The target was a DUF3223 domain-containing protein from Gammaproteobacteria. Its binding site combined strands bearing exposed hydrophobic side chains, lysine-rich helices, and a loop leading into the start of a helix.

Target sequence: MGKAKPVTIAGRMFTSQGEAQDYFKSQKKELLPEGPIKEGLLFNALKDVYERYCDNSPGYELNGRLITAFSVDFEKRKIGNSWVTHPCYKVHFSNNEIRPFSVDKAVQSVANSTK

Starting minibinder, 64 residues: GLKKVSEEEIEKRMEKFLFEMDDDEFDKFALFVYYVQNGQYEELDKFSDDELKYFKKMYKKIYN

A model of the two together, with the target as the first chain:
Amino acid sequence: MGKAKPVTIAGRMFTSQGEAQDYFKSQKKELLPEGPIKEGLLFNALKDVYERYCDNSPGYELNGRLITAFSVDFEKRKIGNSWVTHPCYKVHFSNNEIRPFSVDKAVQSVANSTK
Amino acid sequence: GLKKVSEEEIEKRMEKFLFEMDDDEFDKFALFVYYVQNGQYEELDKFSDDELKYFKKMYKKIYN
């Protein structure tokens, strides 16, 4: 895996997996105070990458659930002896489930599944 | 040197430096810290060279 591989998400081409991952990282700050989004460019990009990640990943099947929103919310996480409040992307489902997920893993899965 | 960084300062640095980490990077870094602090250095082979370089740099920013 020596060279950058372009990845297209919701019709936008990113020149590399890293560029796409950086885009979603930059959007965390903007989404954190805004609450869940249900439409728009970021929503469409997250939905595209998340659905394709589910398609590539046994155990991550949607199983009839619809994606209704995405949000960024704080999680309290432990590192060593310290507690850290860390913002995470979350997917919202039609059955009222809300789950954190790694956008980096989702982007990587999408990038690796295209020849 | 043997500087002692307070727990309060460590948490402040973590909040600052880890803010933009992806969830997966965060989980891996937490595991890296666990292995280092418990002397389980053989477990670090589970990380790629790039991950180790990044996590070592981050560890120094937080704990040193």

All structures and binding effects described here were computed, not measured. Each mutant was built on and compared with the parent, the best design up to that point. At the outset, binder helices 1 and 2 lay against target I79, V84 and their neighbors, while the binder's acidic stretch from D22 to D27 met target K25, R77 and residues 102 to 105.

The first mutant changed D to Y at position 22, D to E at 23 and D to Q at 24, and was predicted to associate far less readily than the parent. Binder D22, in the loop between helices 1 and 2, had hydrogen-bonded to target S102 and the backbone of V103 and D104. Binder D23 and D24 had formed salt bridges with target R77 and K105, respectively. The mutant could not be placed reliably, possibly because this network was disrupted.

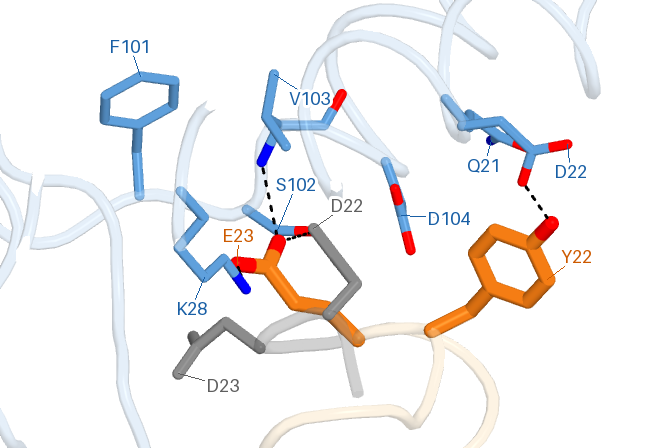
D to Y at 22 and D to E at 23 (old side chains gray, new orange) near target K28, S102 and D104 (blue). Only one of the repeated predictions is pictured each time, with dashes for its possible hydrogen bonds; a bond that most other predictions lack is treated as absent in the text.

For D to N at positions 22 and 23, the model indicated severely impaired binding. No dependable complex emerged. Asparagine nearly preserves the shape of aspartate but removes the charge and replaces an acceptor with a donor. Shape alone therefore seemed insufficient for the hydrogen bonds near target S102, the pairing with target R77, or both.

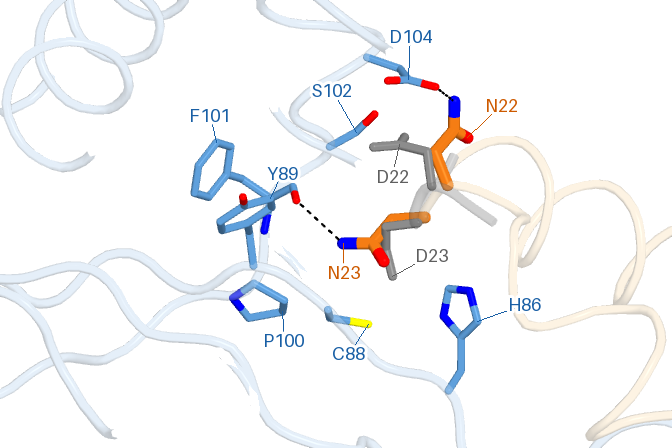
D to N at 22 and 23, with target C88, S102 and D104.

The binder with E to V at position 11 and M to L at 14 was predicted to outbind the parent. In helix 1, V11 only grazed target S82, on which E11 had rested, and L14 kept methionine's contacts with target I79 and V84 but not S82. Binder E7 gained a hydrogen bond to target S82, and binder E15 reached target V84 and the T85 backbone. The shorter side chains may have let the helix settle against the strand. Both substitutions were carried forward.

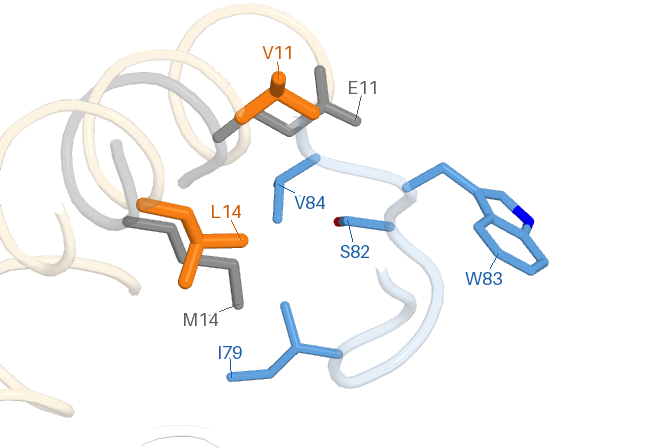
E to V at 11 and M to L at 14, with target I79, S82, W83 and V84.

Combining E to D at position 7, D to Y at 22 and F to L at 26 gave a much looser predicted binder. The shorter D7 lost target S82. Binder Y22 contacted target Q21, D22 and D104 but gave up aspartate's bonds to the target backbone. L26 kept target R77 and H86 while losing I79 and V84, and backbone hydrogen bonds from binder L18 and M21 also disappeared.

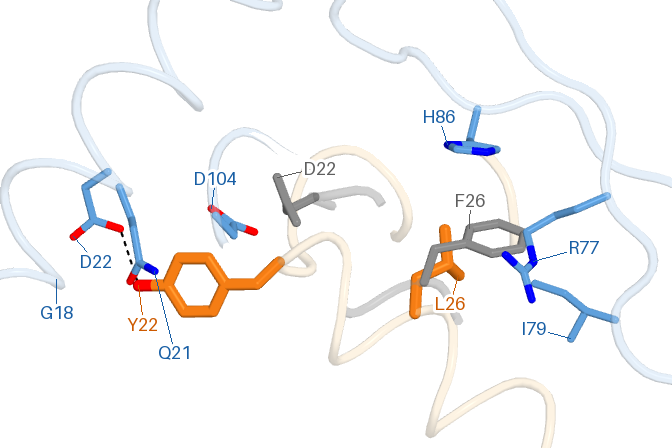
D to Y at 22 and F to L at 26, with target Q21, D22, R77, I79 and H86.

A mutant with D to W at position 24, Q to H at 37 and Y to N at 63 was expected to associate much less readily. Its placement was uncertain. Binder Q37 and Y63 had only brushed the region around target G80, so losing the salt bridge from position 24 to target K105 was a plausible, though unisolated, cause.

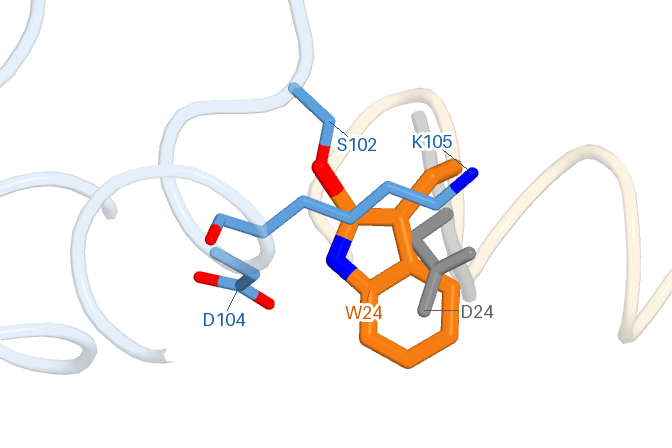
D to W at 24, with target S102, D104 and K105.

With E to D at position 7, L to Q at 18 and D to N at 22, modelled binding was greatly impaired. Binder Q18 found target F74, T85 and P87, but lacked leucine's backbone bond to target H86. Binder N22 lay against target K25 and D104 without aspartate's hydrogen bonds, and binder positions 7, 15 and 21 lost bonds too. The new packing apparently could not compensate.

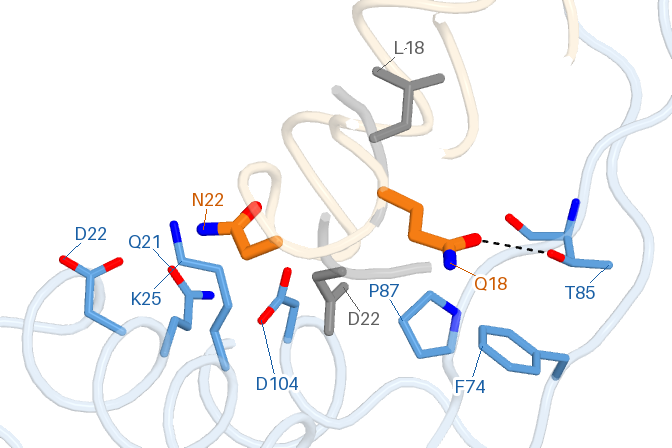
L to Q at 18 and D to N at 22, with target K25, F74, T85, P87 and D104.

The binder carrying D to P at position 22 and Y to E at 63 was predicted to underperform the parent by a wide margin. It adopted no convincing pose. Binder Y63 had been peripheral, whereas proline at 22 could not accept the side-chain hydrogen bonds that aspartate had, and may also have distorted the loop.

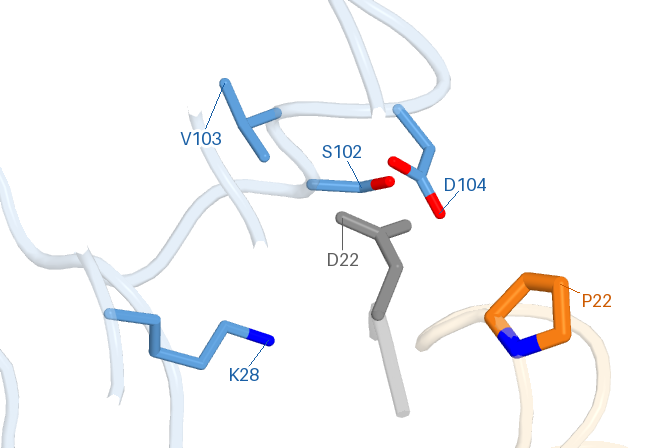
D to P at 22, with target K28, S102, V103 and D104.

Changing E to D at position 20, M to Y at 21 and M to L at 58 produced a tighter predicted binder. Binder E20 had merely skimmed the nearby lysines, whereas D20 lay against target K25 and formed a salt bridge with K29. Y21 preserved the loop's backbone bonds to target K28 and H86, and position 58 made no persistent contact before or after. A better-placed carboxylate was a likely explanation, though it was not tested alone. This mutant became the parent.

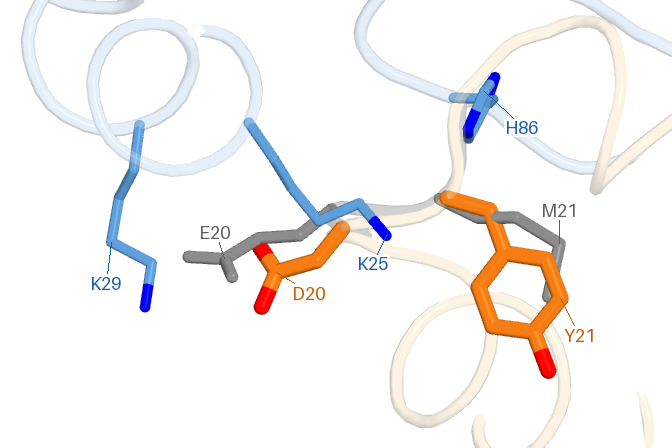
E to D at 20 and M to Y at 21, with target K25, K29 and H86.

The mutant with E to R at position 7 and F to Y at 26 was computed to associate far less readily than this parent. Its binding mode was unresolved. Binder E7 had bonded to target S82, and F26 had nestled among target R77, I79, V84 and H86, where an added hydroxyl might have been hard to accommodate.

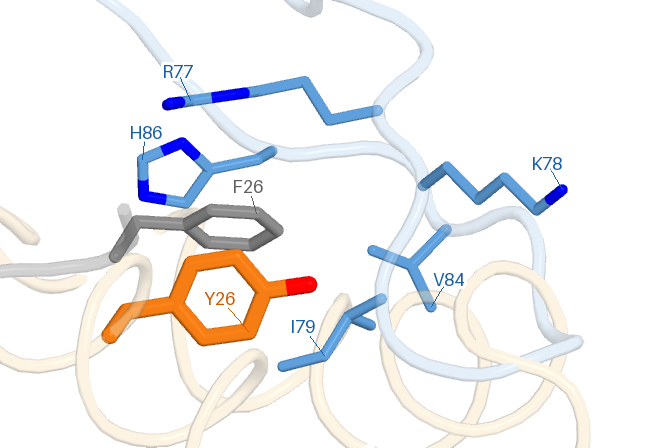
F to Y at 26, overlaid on the parent's pose, with target R77, I79, V84 and H86.

For F to Y at position 19, D to F at 20 and D to S at 24, the prediction was sharply impaired binding. No reliable pose was found. The carboxylates that had paired with target K29 and K105 were gone, and binder position 19 brought a polar hydroxyl to a ring that had faced the nonpolar target L32, F74 and P87.

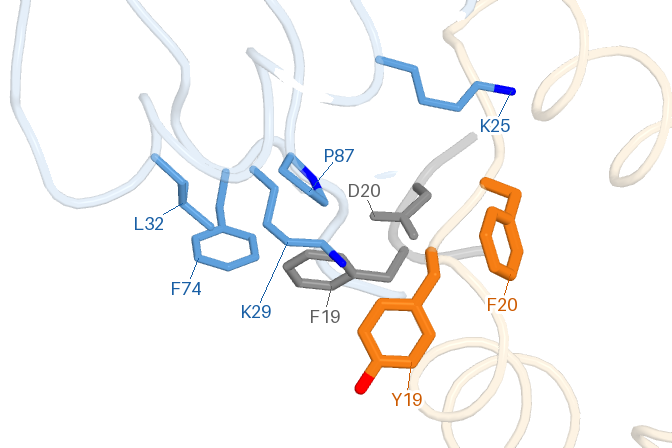
F to Y at 19 and D to F at 20, overlaid on the parent's pose, with target K29, L32, F74 and P87.

The binder with F to M at position 19 and V to S at 33 fell far short of the parent in predicted binding. M19 retained target P87 but lost L32 and F74, while S33 scarcely reached target I79, which valine had packed against. Binder D23 also lost a backbone bond to target R77. Both hydrophobic patches thus appeared less well covered.

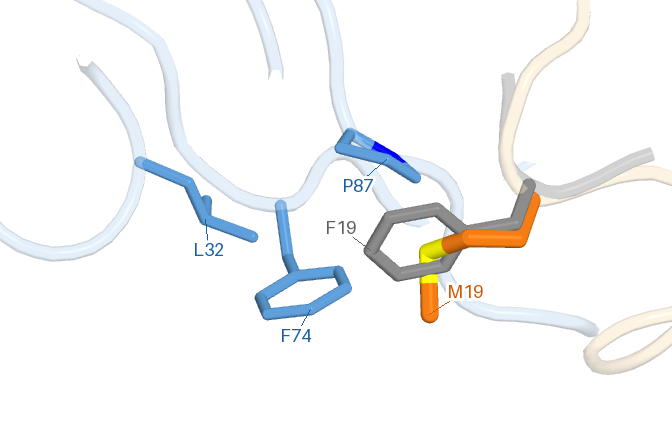
F to M at 19, with target L32, F74 and P87.

Substituting F to L at position 26 and A to R at 30 yielded a much looser binder in the model. The complex was poorly defined. Both original helix 2 residues had touched target I79. Leucine offered less surface than the ring, and arginine probably introduced bulk and positive charge near target R77 and K78.

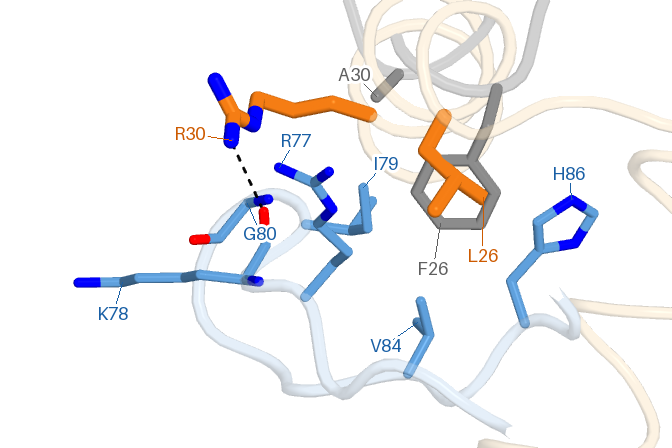
F to L at 26 and A to R at 30, with target R77, K78, I79 and H86.

With V to M at position 11 and D to L at 20, the binder was expected to associate far less readily. It could not be positioned with confidence. Leucine could not sustain the salt bridge to target K29, and the longer methionine may have crowded target S82 to V84, which valine had only grazed.

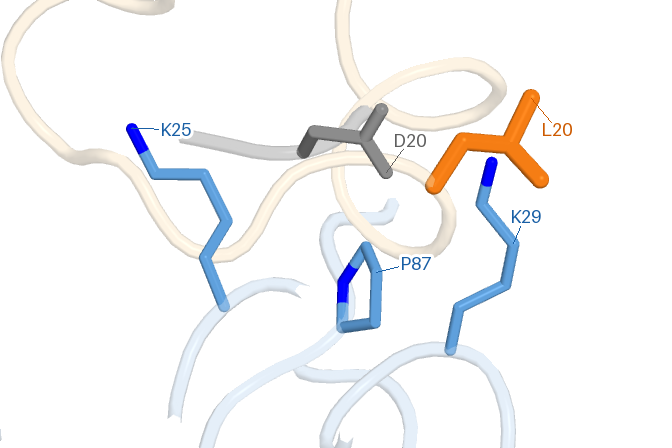
D to L at 20, overlaid on the parent's pose, with target K25, K29 and P87.

Modelling L to S at position 18, D to Q at 20 and D to W at 27 indicated heavily impaired binding. No trustworthy arrangement resulted. Binder D20 and D27 had paired with target K29 and R77, which neutral replacements could not do. Binder L18 had bonded to target H86 through its backbone, so the contacts left the effect of serine unclear.

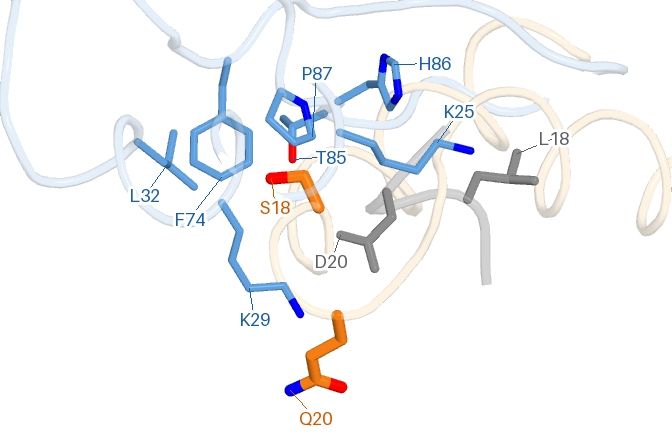
L to S at 18 and D to Q at 20, overlaid on the parent's pose, with target K25, K29, H86 and P87.

The binder bearing A to K at position 30 and D to S at 45 was predicted to underperform the parent greatly. Its pose was indeterminate. Binder D45, in helix 3, had made no lasting target contact. This pointed tentatively to position 30, where a long cationic side chain replaced a methyl group resting on target I79.

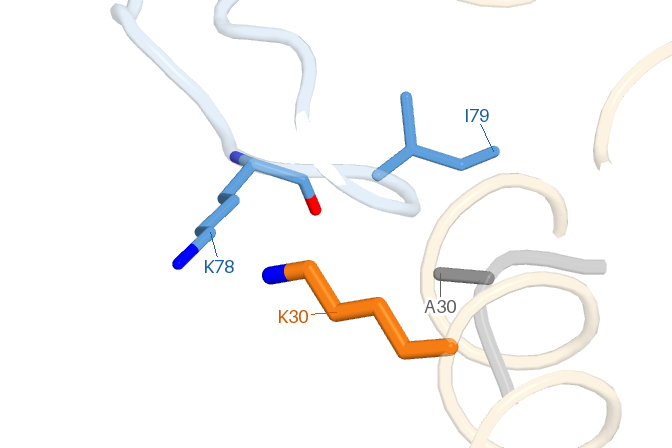
A to K at 30, overlaid on the parent's pose, with target K78 and I79.

Together, E to M at position 15, Y to W at 21 and E to I at 25 made a far looser predicted binder. M15 still touched target V84 but no longer bonded to T85. W21 kept the backbone bond to target H86 but not K28, and I25 forfeited the salt bridge to target K25. Binder D23 also lost contacts with target R77 and C88, suggesting a disturbance beyond the substituted positions.

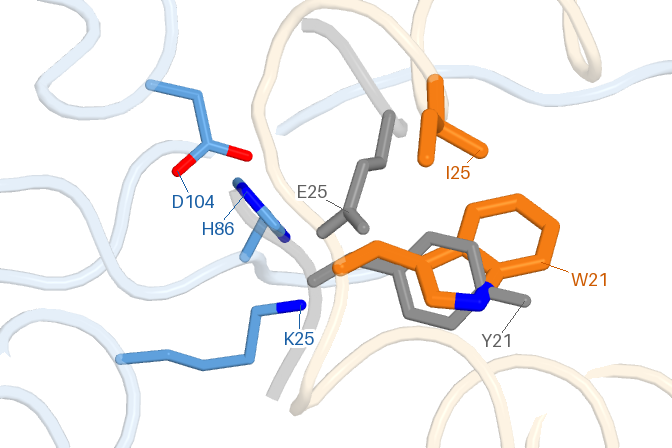
Y to W at 21 and E to I at 25, with target K25, H86 and D104.

The mutant with E to D at position 15, E to A at 25 and A to Q at 30 was computed to associate much less readily. No clear binding geometry emerged. Aspartate may have been too short to reach target T85, and alanine could not pair with target K25. Glutamine, though neutral, may have been too large beside target I79.

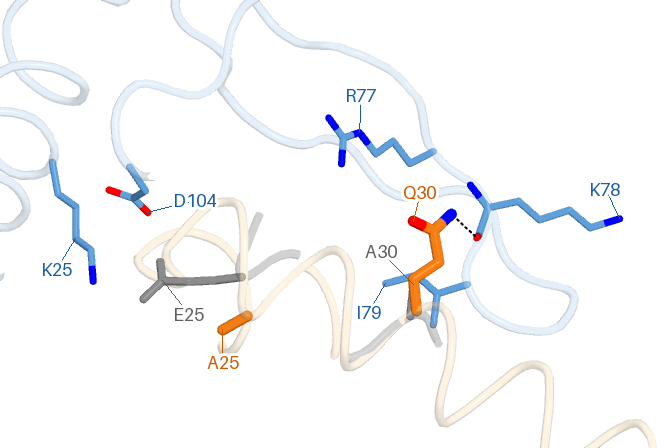
E to A at 25 and A to Q at 30, with target K25, R77, I79 and D104.

For E to Y at position 7 and A to K at 30, computed binding was strongly impaired. Placement on the target was unreliable. The glutamate that had bonded to target S82 was removed, and lysine again replaced the small residue facing target I79. Either change could have contributed.

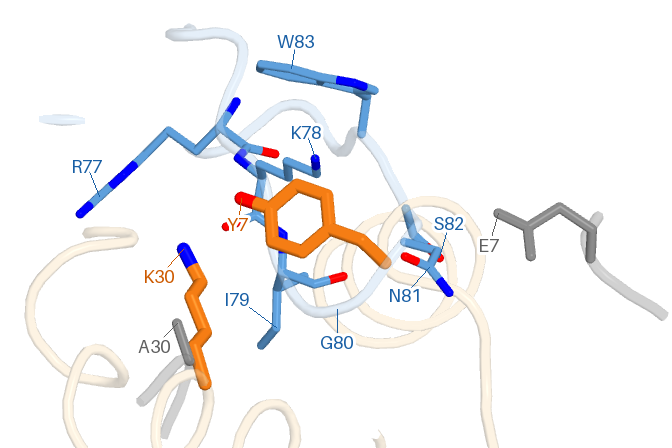
E to Y at 7 and A to K at 30, overlaid on the parent's pose, with target K78, I79 and S82.

The binder with D to W at position 24 and E to R at 25 trailed far behind the parent in predicted affinity. It had no well-defined pose. The original acids had formed salt bridges with target K105 and K25. Although binder E25 had also lain near the like-charged target D104, any relief from reversing its charge was apparently outweighed.

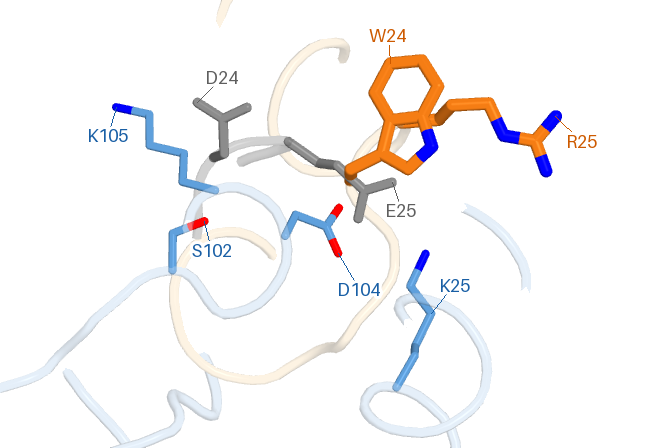
D to W at 24 and E to R at 25, overlaid on the parent's pose, with target K25, D104 and K105.

The best design overall was the eighth mutant, which carried V11, L14, D20, Y21 and L58. It was predicted to bind far better than the starting design, and its interface was modelled with confidence.

Final sequence: GLKKVSEEEIVKRLEKFLFDYDDDEFDKFALFVYYVQNGQYEELDKFSDDELKYFKKLYKKIYN

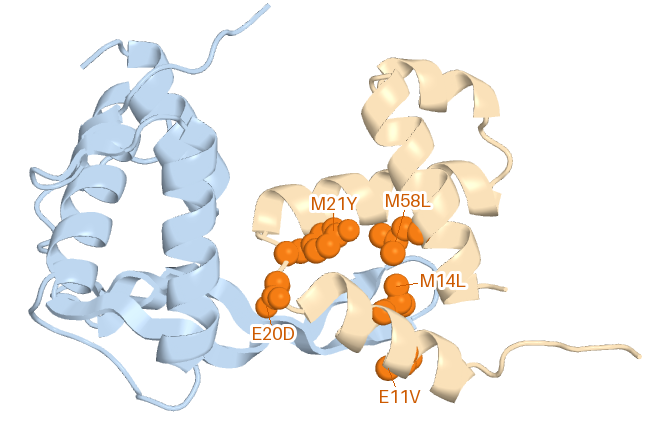
The final complex, with the target pale blue, the binder pale orange and side chains that differ from the start as orange spheres.

The predictions favored an acidic binder segment flanked by hydrophobic contacts, although individual preferences remained inferences because no substitution was tested alone. Binder D22 appeared to cap the target helix beginning at V103, and every mutant with Y, N or P there fared much worse. Around it, the favored designs paired carboxylates with the target's basic residues: binder D20 with K29, D23 and D27 with R77, D24 with K105, and E25 with K25. Binder glutamates 7 and 15 supplied hydrogen bonds to target S82 and T85, while the binder backbone at 18 and 21 held target H86.

For nonpolar packing, the predictions favored phenylalanine at binder position 19, against target L32, F74 and P87, and at 26, against target I79 and V84. Binder L14, F29, A30 and V33 completed the cover of target I79, with a compact valine at 11 on the interface edge. The changes to avoid, on these predictions, were neutralizing or reversing the interface acids, shortening glutamates 7 and 15, shrinking or hydroxylating F19 or F26, and placing a long polar or charged side chain at position 30.